Client: The target is the Kringle domain of human hepatocyte growth factor: CIIGKGRSYKGTVSITKSGIKCQPWSSMIPHEHSFLPSSYRGKDLQENYCRNPRGEEGGPWCFTSNPEVRYEVCDIPQC

The starting antibody Fv, numbered sequentially along each chain, is: VH: EVQLVQSGAEVKKPGESLKISCKGSGYIFIFYFIGWVRQMPGKGLEWMGIILPEISPTRYSPSFQGQVTISADKSITTAYLQWSSLKASDTAMYYCARLMDSPDLYGYDLWGQGTLVTVSS VL: DIVMTQTPLSSPVTLGQPASISCRSSQSVQELNGKNQLSWLQQRPGQPPRLLIYEASNRLSGVPDRFSGSGAGTDFTLKISRVEAEDVGVYYCMQLYQKPYTFGGGTKVEIK

Predicted starting complex, target first:
């Protein structure tokens, strides 16, 4: 579960709310992006797990594996 | 304050090299892409390319591929646009802009003041 | 490349009256999730561009509420409900759906 906007979420959900598999944070395929694990130390941008490193309004999210959808929130319940 | 400050105006001759700069301050530079935009005198805006300073995966518009070099030095939070041999047709205003890349906002939300480059014989 | 076409080229308007600017893309700039990757920029005389509207309809913080964006897919509109003297300038649409990113040709708003 998440508290607030899920900045501290470190679970293993890796699928968006619409069921799309998340792109790994270390990958630039299909989406080139600025959320590098090395730039966000302490934010646990590992694997393809949903995260919210900058506290975006919608809660934990990911870059999606679908090249036609850049990002999408993950469906993680509030505590 | 969050800003992009570009280097000053340049007057050059054809064939000379030039490197103009765009310094970011007030924000974490490596979190954002920097793009470059050309505006020829009296004309509209043209996207030239983009760079992520941390790993420098540069992408260029096909119209500018091979014509300019985009680079960055993250240690001084500065992006660069560079020509090895200027042409008169390079006379224009050049802007840098920061691309916000997030689910809450995807857009060029911060722009430099512009650098006027004049190339004449 | 996605071609962005703006109309009109020039929009002279009486102070306090509305202005409407159209932007049409040669292909959809809407993601499968419904987001439209279309920005509106303002360039006042002698100034750099400034972001007004992102994702077709969202006003950037600090942008007056007389500016509004609408549309989806290939057809987008920027409206200024009551034009003020400070709104004079050139307005550009820009797609951020696929690289190379491209701008419309611009629409000059001026007071008549």
């Amino acid at each position: 579960c998440i508290i607030g906007k899920g900045r501290s979420y470190k679970g293993t959900v890796s699928i968006t709310k619409s069921g799309i598999k998340c792109q790994p944070w270390s990958s630039m395929i299909p989406h080139e992006h600025s959320f590098l694990p090395s730039s966000y130390r302490g934010k646990d941008l590992q694997e393809n797990y949903c995260r919210n490193p900058r506290g975006e309004e919608g809660g934990p999210w990911c870059f999606t594996s679908n090249p036609e959808v850049r990002y999408e929130v993950c469906d993680i319940p509030q505590c | 304050e969050v800003q992009l400050v570009q280097s000053g105006a340049e007057v050059k001759k054809p064939g000379e090299s030039l490197k103009i700069s765009c310094k970011g301050s007030g924000y974490i530079f490596i979190f954002y892409f920097i793009g470059w935009v050309r505006q020829m005198p009296g004309k509209g805006l043209e996207w030239m390319g983009i760079i992520l300073p941390e790993i420098s995966p540069t992408r260029y518009s096909p119209s500018f591929q091979g014509q300019v070099t985009i680079s960055a030095d993250k240690s001084i939070t500065t992006a660069y646009l560079q020509w090895s041999s200027l042409k008169a047709s390079d006379t224009a205003m050049y802007y840098c802009a920061r691309l916000m890349d997030s689910p809450d906002l995807y857009g060029y939300d911060l722009w430099g003041q512009g650098t006027l480059v004049t190339v004449s014989s | 490349d996605i071609v962005m076409t703006q109309t009109p080229l020039s929009s002279p308007v009486t102070l306090g009256q509305p202005a409407s600017i159209s932007c049409r893309s040669s292909q959809s700039v809407q993601e499968l999730n419904g987001k439209n990757q279309l920005s509106w920029l303002q360039q006042r005389p002698g100034q750099p561009p400034r972001l007004l509207i992102y994702e077709a309809s969202n006003r950037l913080s600090g942008v007056p509420d007389r500016f509004s964006g609408s549309g989806a897919g290939t057809d987008f509109t920027l409206k200024i409900s009551r034009v003020e003297a400070e709104d004079v300038g050139v307005y550009y649409c820009m797609q951020l759906y696929q690289k190379p990113y491209t701008f419309g040709g611009g629409t000059k708003v001026e007071i008549k």

Consultant: All the structures and binding outcomes we discuss are computed, not measured.

Client: The first step is heavy Pro57Leu in CDR-H2, where the proline has no lasting contact with the target. How does it stack up against the start?

Consultant: Ahead of it in predicted binding. Leucine rests against target Met28 and Glu32, probably because its longer nonpolar side chain covers surface that proline cannot reach. This becomes the working design.

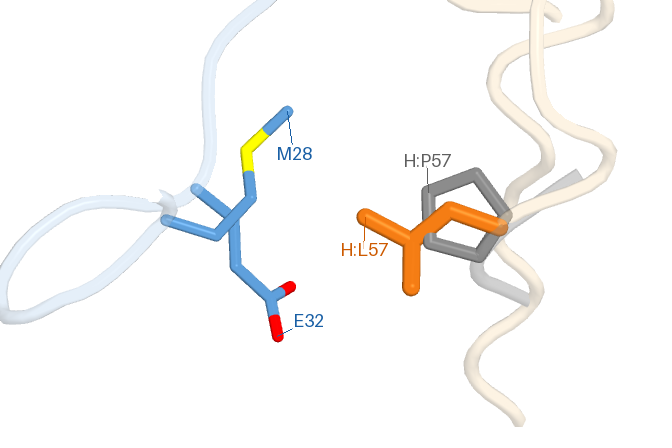
Heavy Pro57Leu beside target Met28 and Glu32, with the old side chain gray, the new one orange and target residues blue. In every panel, a dashed line is a polar contact in that particular model; a bond that most other predictions lack is treated as absent in the text.

Client: Light Lys99 in CDR-L3 forms a salt bridge with target Glu32. Would Lys99Leu outcompete the working design?

Consultant: No, it is predicted to lose. Leucine finds no stable contact, and some contacts elsewhere shift. The likely cost is losing a positive partner for the target's acid, so lysine stays.

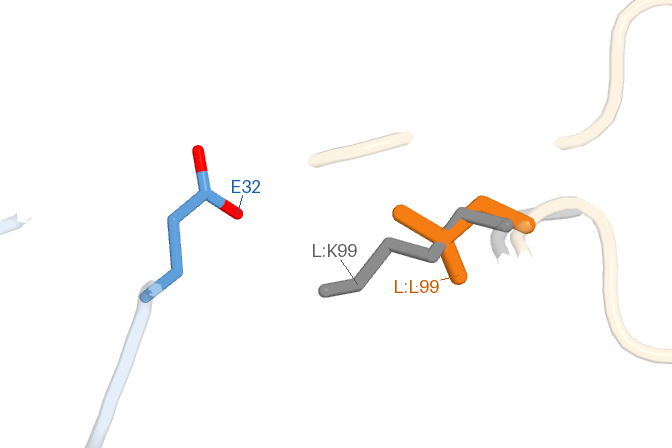
Light Lys99Leu with target Glu32.

Client: Light Tyr97, in the same loop, has no consistent target contact. Is complex formation favored or disfavored by Tyr97Arg?

Consultant: Slightly favored, in the prediction. Arginine forms a salt bridge with target Glu68, suggesting that its reach and positive charge suit this spot. Heavy Tyr32 also settles against target Arg54. The edit carries forward.

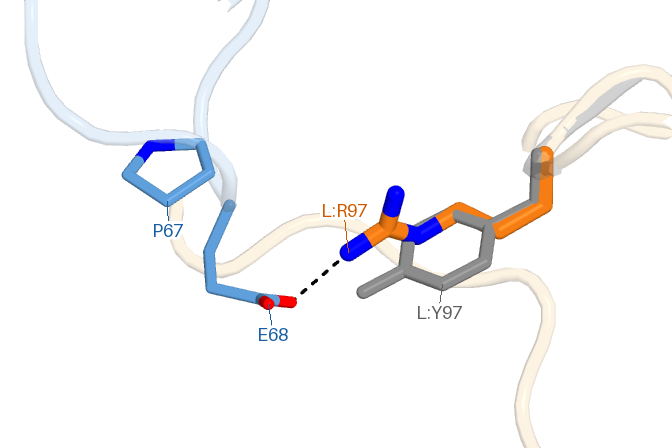
Light Tyr97Arg with target Pro67 and Glu68.

Client: Heavy Glu54 in CDR-H2 lies against target Leu36 and hydrogen-bonds to Ser38. Is Glu54Thr better, worse or the same for binding?

Consultant: About the same, as modelled. Threonine keeps the Leu36 contact but loses the bond to Ser38, so that bond appears dispensable. The working design keeps glutamate.

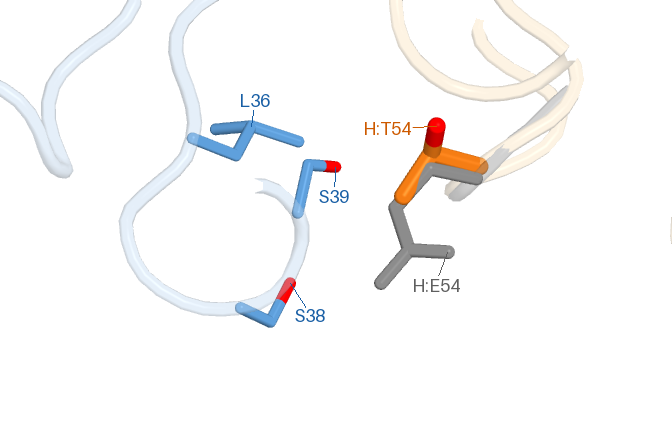
Heavy Glu54Thr with target Leu36, Ser38 and Ser39.

Client: Heavy Phe31 in CDR-H1 touches target Ser39 and Tyr40, and its backbone hydrogen-bonds to target Ser34. Would Phe31Gly help or hurt?

Consultant: Neither, really, by the predictions. Glycine gives up the packing, but its backbone bonds to both Ser34 and Tyr40, and heavy Ile28 now leans on Tyr40. These contacts may make up for the missing ring. The edit is not kept.

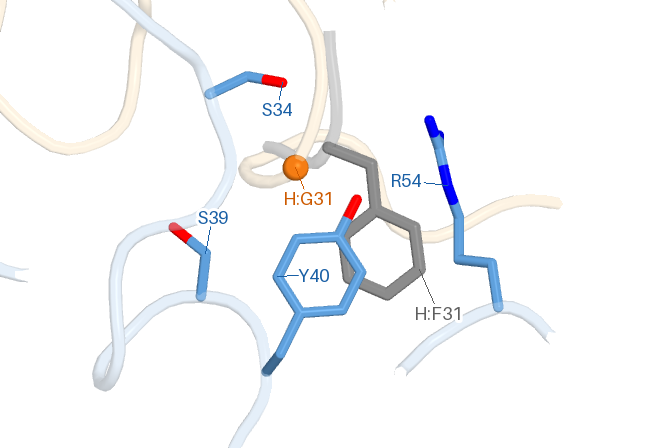
Heavy Phe31Gly with target Ser34, Ser39, Tyr40 and Arg54.

Client: Heavy Met100 in CDR-H3 only grazes target Arg54. Is Met100Trp harmful or helpful to the complex?

Consultant: Neither; the computed effect is roughly neutral. Tryptophan also just brushes Arg54, so extra bulk seems to offer little here. Methionine remains after this step.

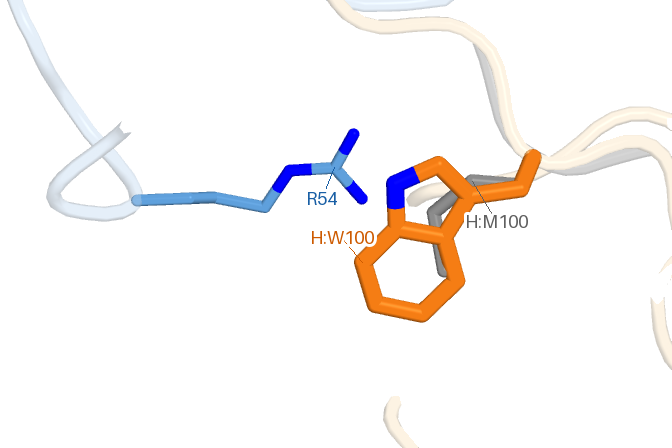
Heavy Met100Trp with target Arg54.

Client: Back at heavy Phe31, with its ring against target Ser39 and Tyr40, how does Phe31Glu compare with the working design?

Consultant: Roughly level in predicted binding. Glutamate keeps the backbone bond to target Ser34 and the packing against Tyr40, though not against Ser39. The position apparently does not need an aromatic ring. The edit is set aside.

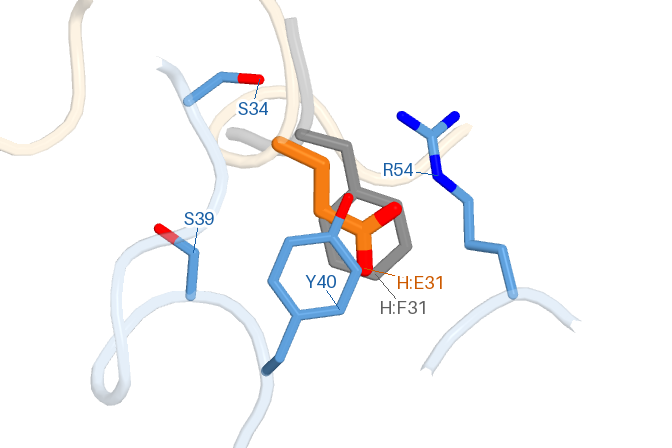
Heavy Phe31Glu with target Ser34, Ser39, Tyr40 and Arg54.

Client: Heavy Met100Asp replaces the methionine that skims target Arg54. Would this variant outcompete the working design?

Consultant: Plausibly yes, by a slight predicted margin. Aspartate forms a salt bridge with Arg54, so complementary charge seems to matter more than size. Neighboring hydrogen bonds are traded: heavy Pro103 and light Lys35 gain bonds to target Tyr71, while heavy Tyr32 and Ser102 lose theirs to the target, which may limit the benefit. The edit joins the working design.

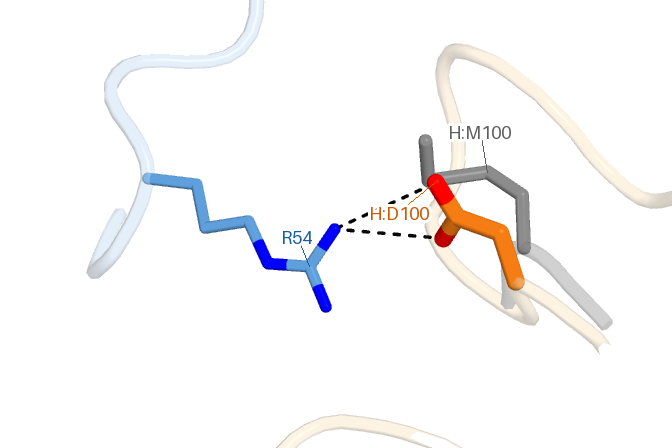
Heavy Met100Asp with target Arg54.

Client: Heavy Ile30 in CDR-H1 sits against target Ser39 and bonds to it through its own backbone. Does Ile30His favor or disfavor the complex?

Consultant: Neither; predicted binding is about unchanged. Histidine keeps both contacts and adds a hydrogen bond to the Ser39 backbone. That bond may merely replace one with water, giving no net gain. Isoleucine stays.

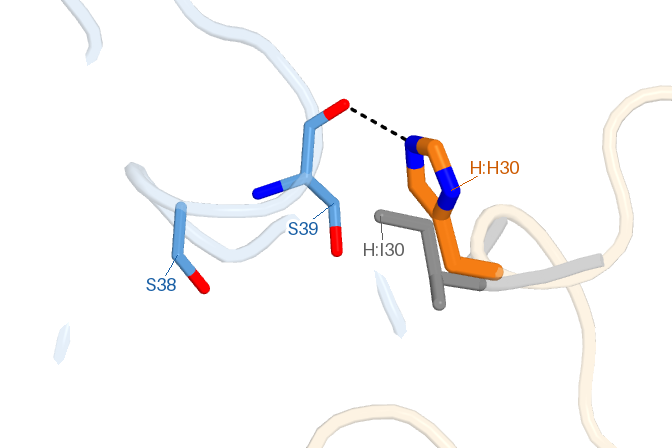
Heavy Ile30His with target Ser38 and Ser39.

Client: Heavy Tyr106 in CDR-H3 makes only glancing contact with target Arg70. Is Tyr106Phe better, worse or the same?

Consultant: Much the same, as computed. Phenylalanine lies more fully against Arg70, but neither that nor the missing hydroxyl appears to matter much. The working design retains tyrosine.

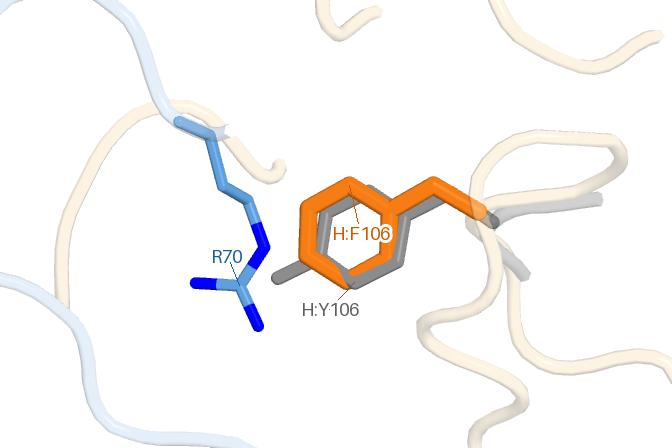
Heavy Tyr106Phe with target Arg70.

Client: Heavy Asp101 in CDR-H3 hydrogen-bonds to the side chain and backbone of target Ser34, nestles against Ser34 and Phe35, and forms a salt bridge with target Arg70. Would Asp101His help or hurt?

Consultant: It is predicted to hurt. Histidine loses those contacts, instead bonding to the backbone of target Glu32 and touching target His33. A compact carboxylate can accept hydrogen bonds and pair with arginine at once, which a larger, mostly neutral ring probably cannot do here. Aspartate stays.

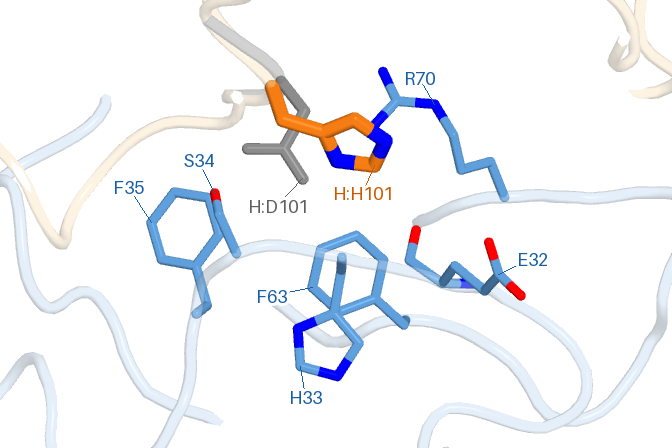
Heavy Asp101His with target Glu32, His33, Ser34, Phe35 and Arg70.

Client: Heavy Glu54Leu replaces the glutamate that touches target Leu36 and bonds to Ser38. Is it harmful or helpful?

Consultant: Harmful, according to the prediction. Leucine still meets Leu36 and loses the Ser38 bond. Threonine loses that bond too without a penalty, so the contacts alone do not explain this. Perhaps the position prefers a polar side chain. The edit is dropped.

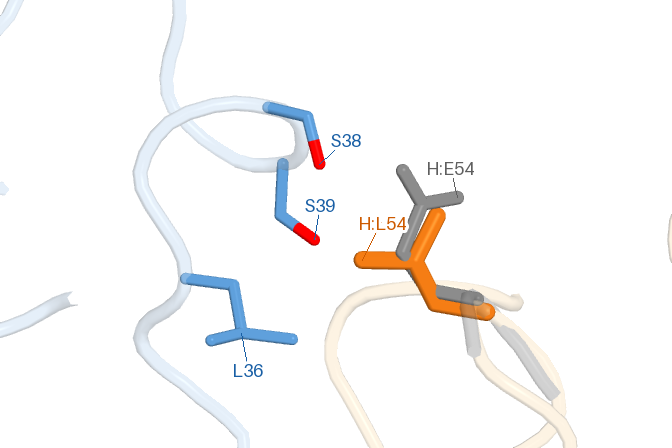
Heavy Glu54Leu with target Leu36, Ser38 and Ser39.

Client: Heavy Phe31 now makes backbone hydrogen bonds to target Ser34 and Arg54, and still rests against Ser39 and Tyr40. How does Phe31Gln stack up against the working design?

Consultant: Ahead of it in modelled binding. Glutamine loses the Arg54 bond, keeps the Ser34 bond and the packing, and adds a hydrogen bond to the Ser39 backbone. Its amide can donate a side-chain hydrogen bond, unlike phenylalanine, glycine or glutamate. That may explain the gain, although the glycine and glutamate variants also lack heavy Asp100. The edit carries forward.

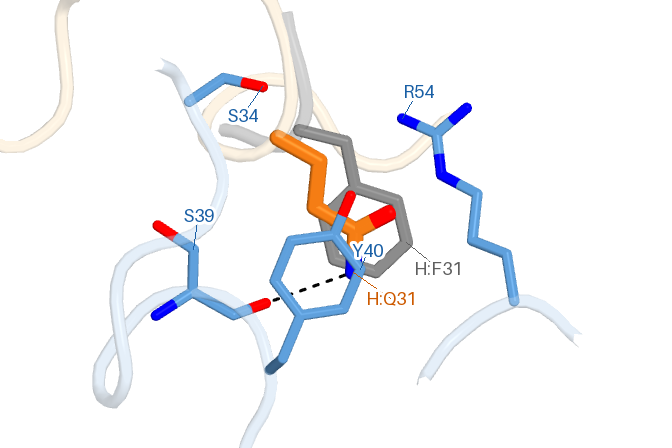
Heavy Phe31Gln with target Ser34, Ser39, Tyr40 and Arg54.

Client: With that glutamine in place, heavy Asp101 still engages target Ser34, Phe35 and Arg70. Would Asp101His outcompete the working design in this setting?

Consultant: No, it is again expected to lose. Histidine bonds to the backbone of target Glu32, and its own backbone bonds to Arg70, but the salt bridge and Ser34 bonds are gone. Light Glu31 picks up a salt bridge with Arg70, apparently without making up the loss. Aspartate is retained.

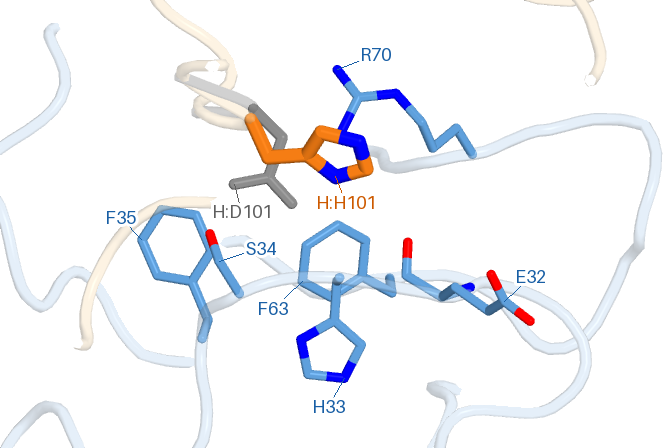
Heavy Asp101His with target Glu32, His33, Ser34, Phe35 and Arg70.

Client: Heavy Ile55 in CDR-H2 leans on target Leu36. Is complex formation favored or disfavored by Ile55Met?

Consultant: Neither, as predicted. Methionine reaches target Met28 as well as Leu36, but contacts elsewhere with target Glu57 and Arg70 slip away, possibly cancelling any benefit. Isoleucine stays.

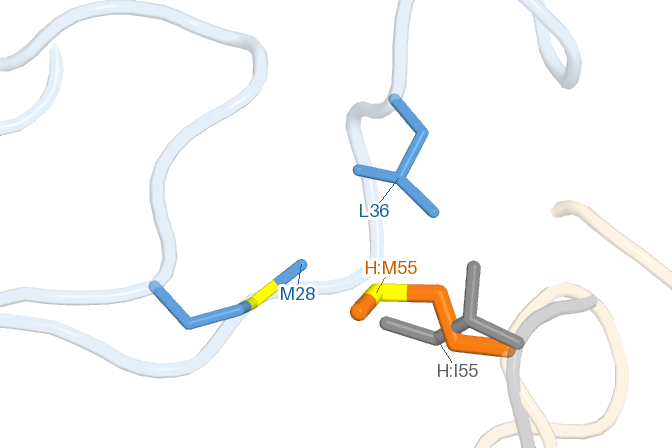
Heavy Ile55Met with target Met28 and Leu36.

Client: Which design comes out best overall?

Consultant: The one combining heavy Phe31Gln, Pro57Leu and Met100Asp with light Tyr97Arg. It is predicted to bind far better than the start, and its interface is modelled with confidence.

Its sequence is: VH: EVQLVQSGAEVKKPGESLKISCKGSGYIFIQYFIGWVRQMPGKGLEWMGIILPEISLTRYSPSFQGQVTISADKSITTAYLQWSSLKASDTAMYYCARLDDSPDLYGYDLWGQGTLVTVSS VL: DIVMTQTPLSSPVTLGQPASISCRSSQSVQELNGKNQLSWLQQRPGQPPRLLIYEASNRLSGVPDRFSGSGAGTDFTLKISRVEAEDVGVYYCMQLRQKPYTFGGGTKVEIK

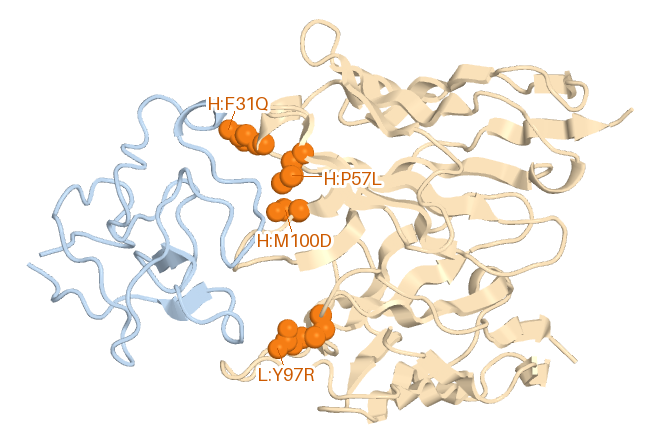
The whole final complex, with the target pale blue, the binder pale orange and side chains that differ from the start as orange spheres.

Client: So what does this target want from a binder?

Consultant: The predictions favor opposite charges placed within reach of the target's own. Acidic heavy Asp101 pairs with target Arg70 while bonding to Ser34, and basic light Lys99 joins heavy Arg59 at target Glu32. Heavy Asp100 opposite target Arg54 and light Arg97 opposite target Glu68 each add a little.

They also favor a nonpolar leucine at heavy 57, against target Met28, and a glutamine at heavy 31 that both packs and donates a hydrogen bond. Further packing comes from heavy Phe33 against target His33 and Ser34, heavy Pro103 against target Trp61 and Tyr71, and light Leu32 against target Val69, though no edit tests those positions.

The predictions argue against histidine at heavy 101 and leucine at light 99, both of which break salt bridges, and against leucine at heavy 54, where polar glutamate or threonine does better. Tryptophan at heavy 100 and the extra contacts at heavy 30, 55 and 106 leave predicted binding about level, so more bulk or more contact is not enough by itself.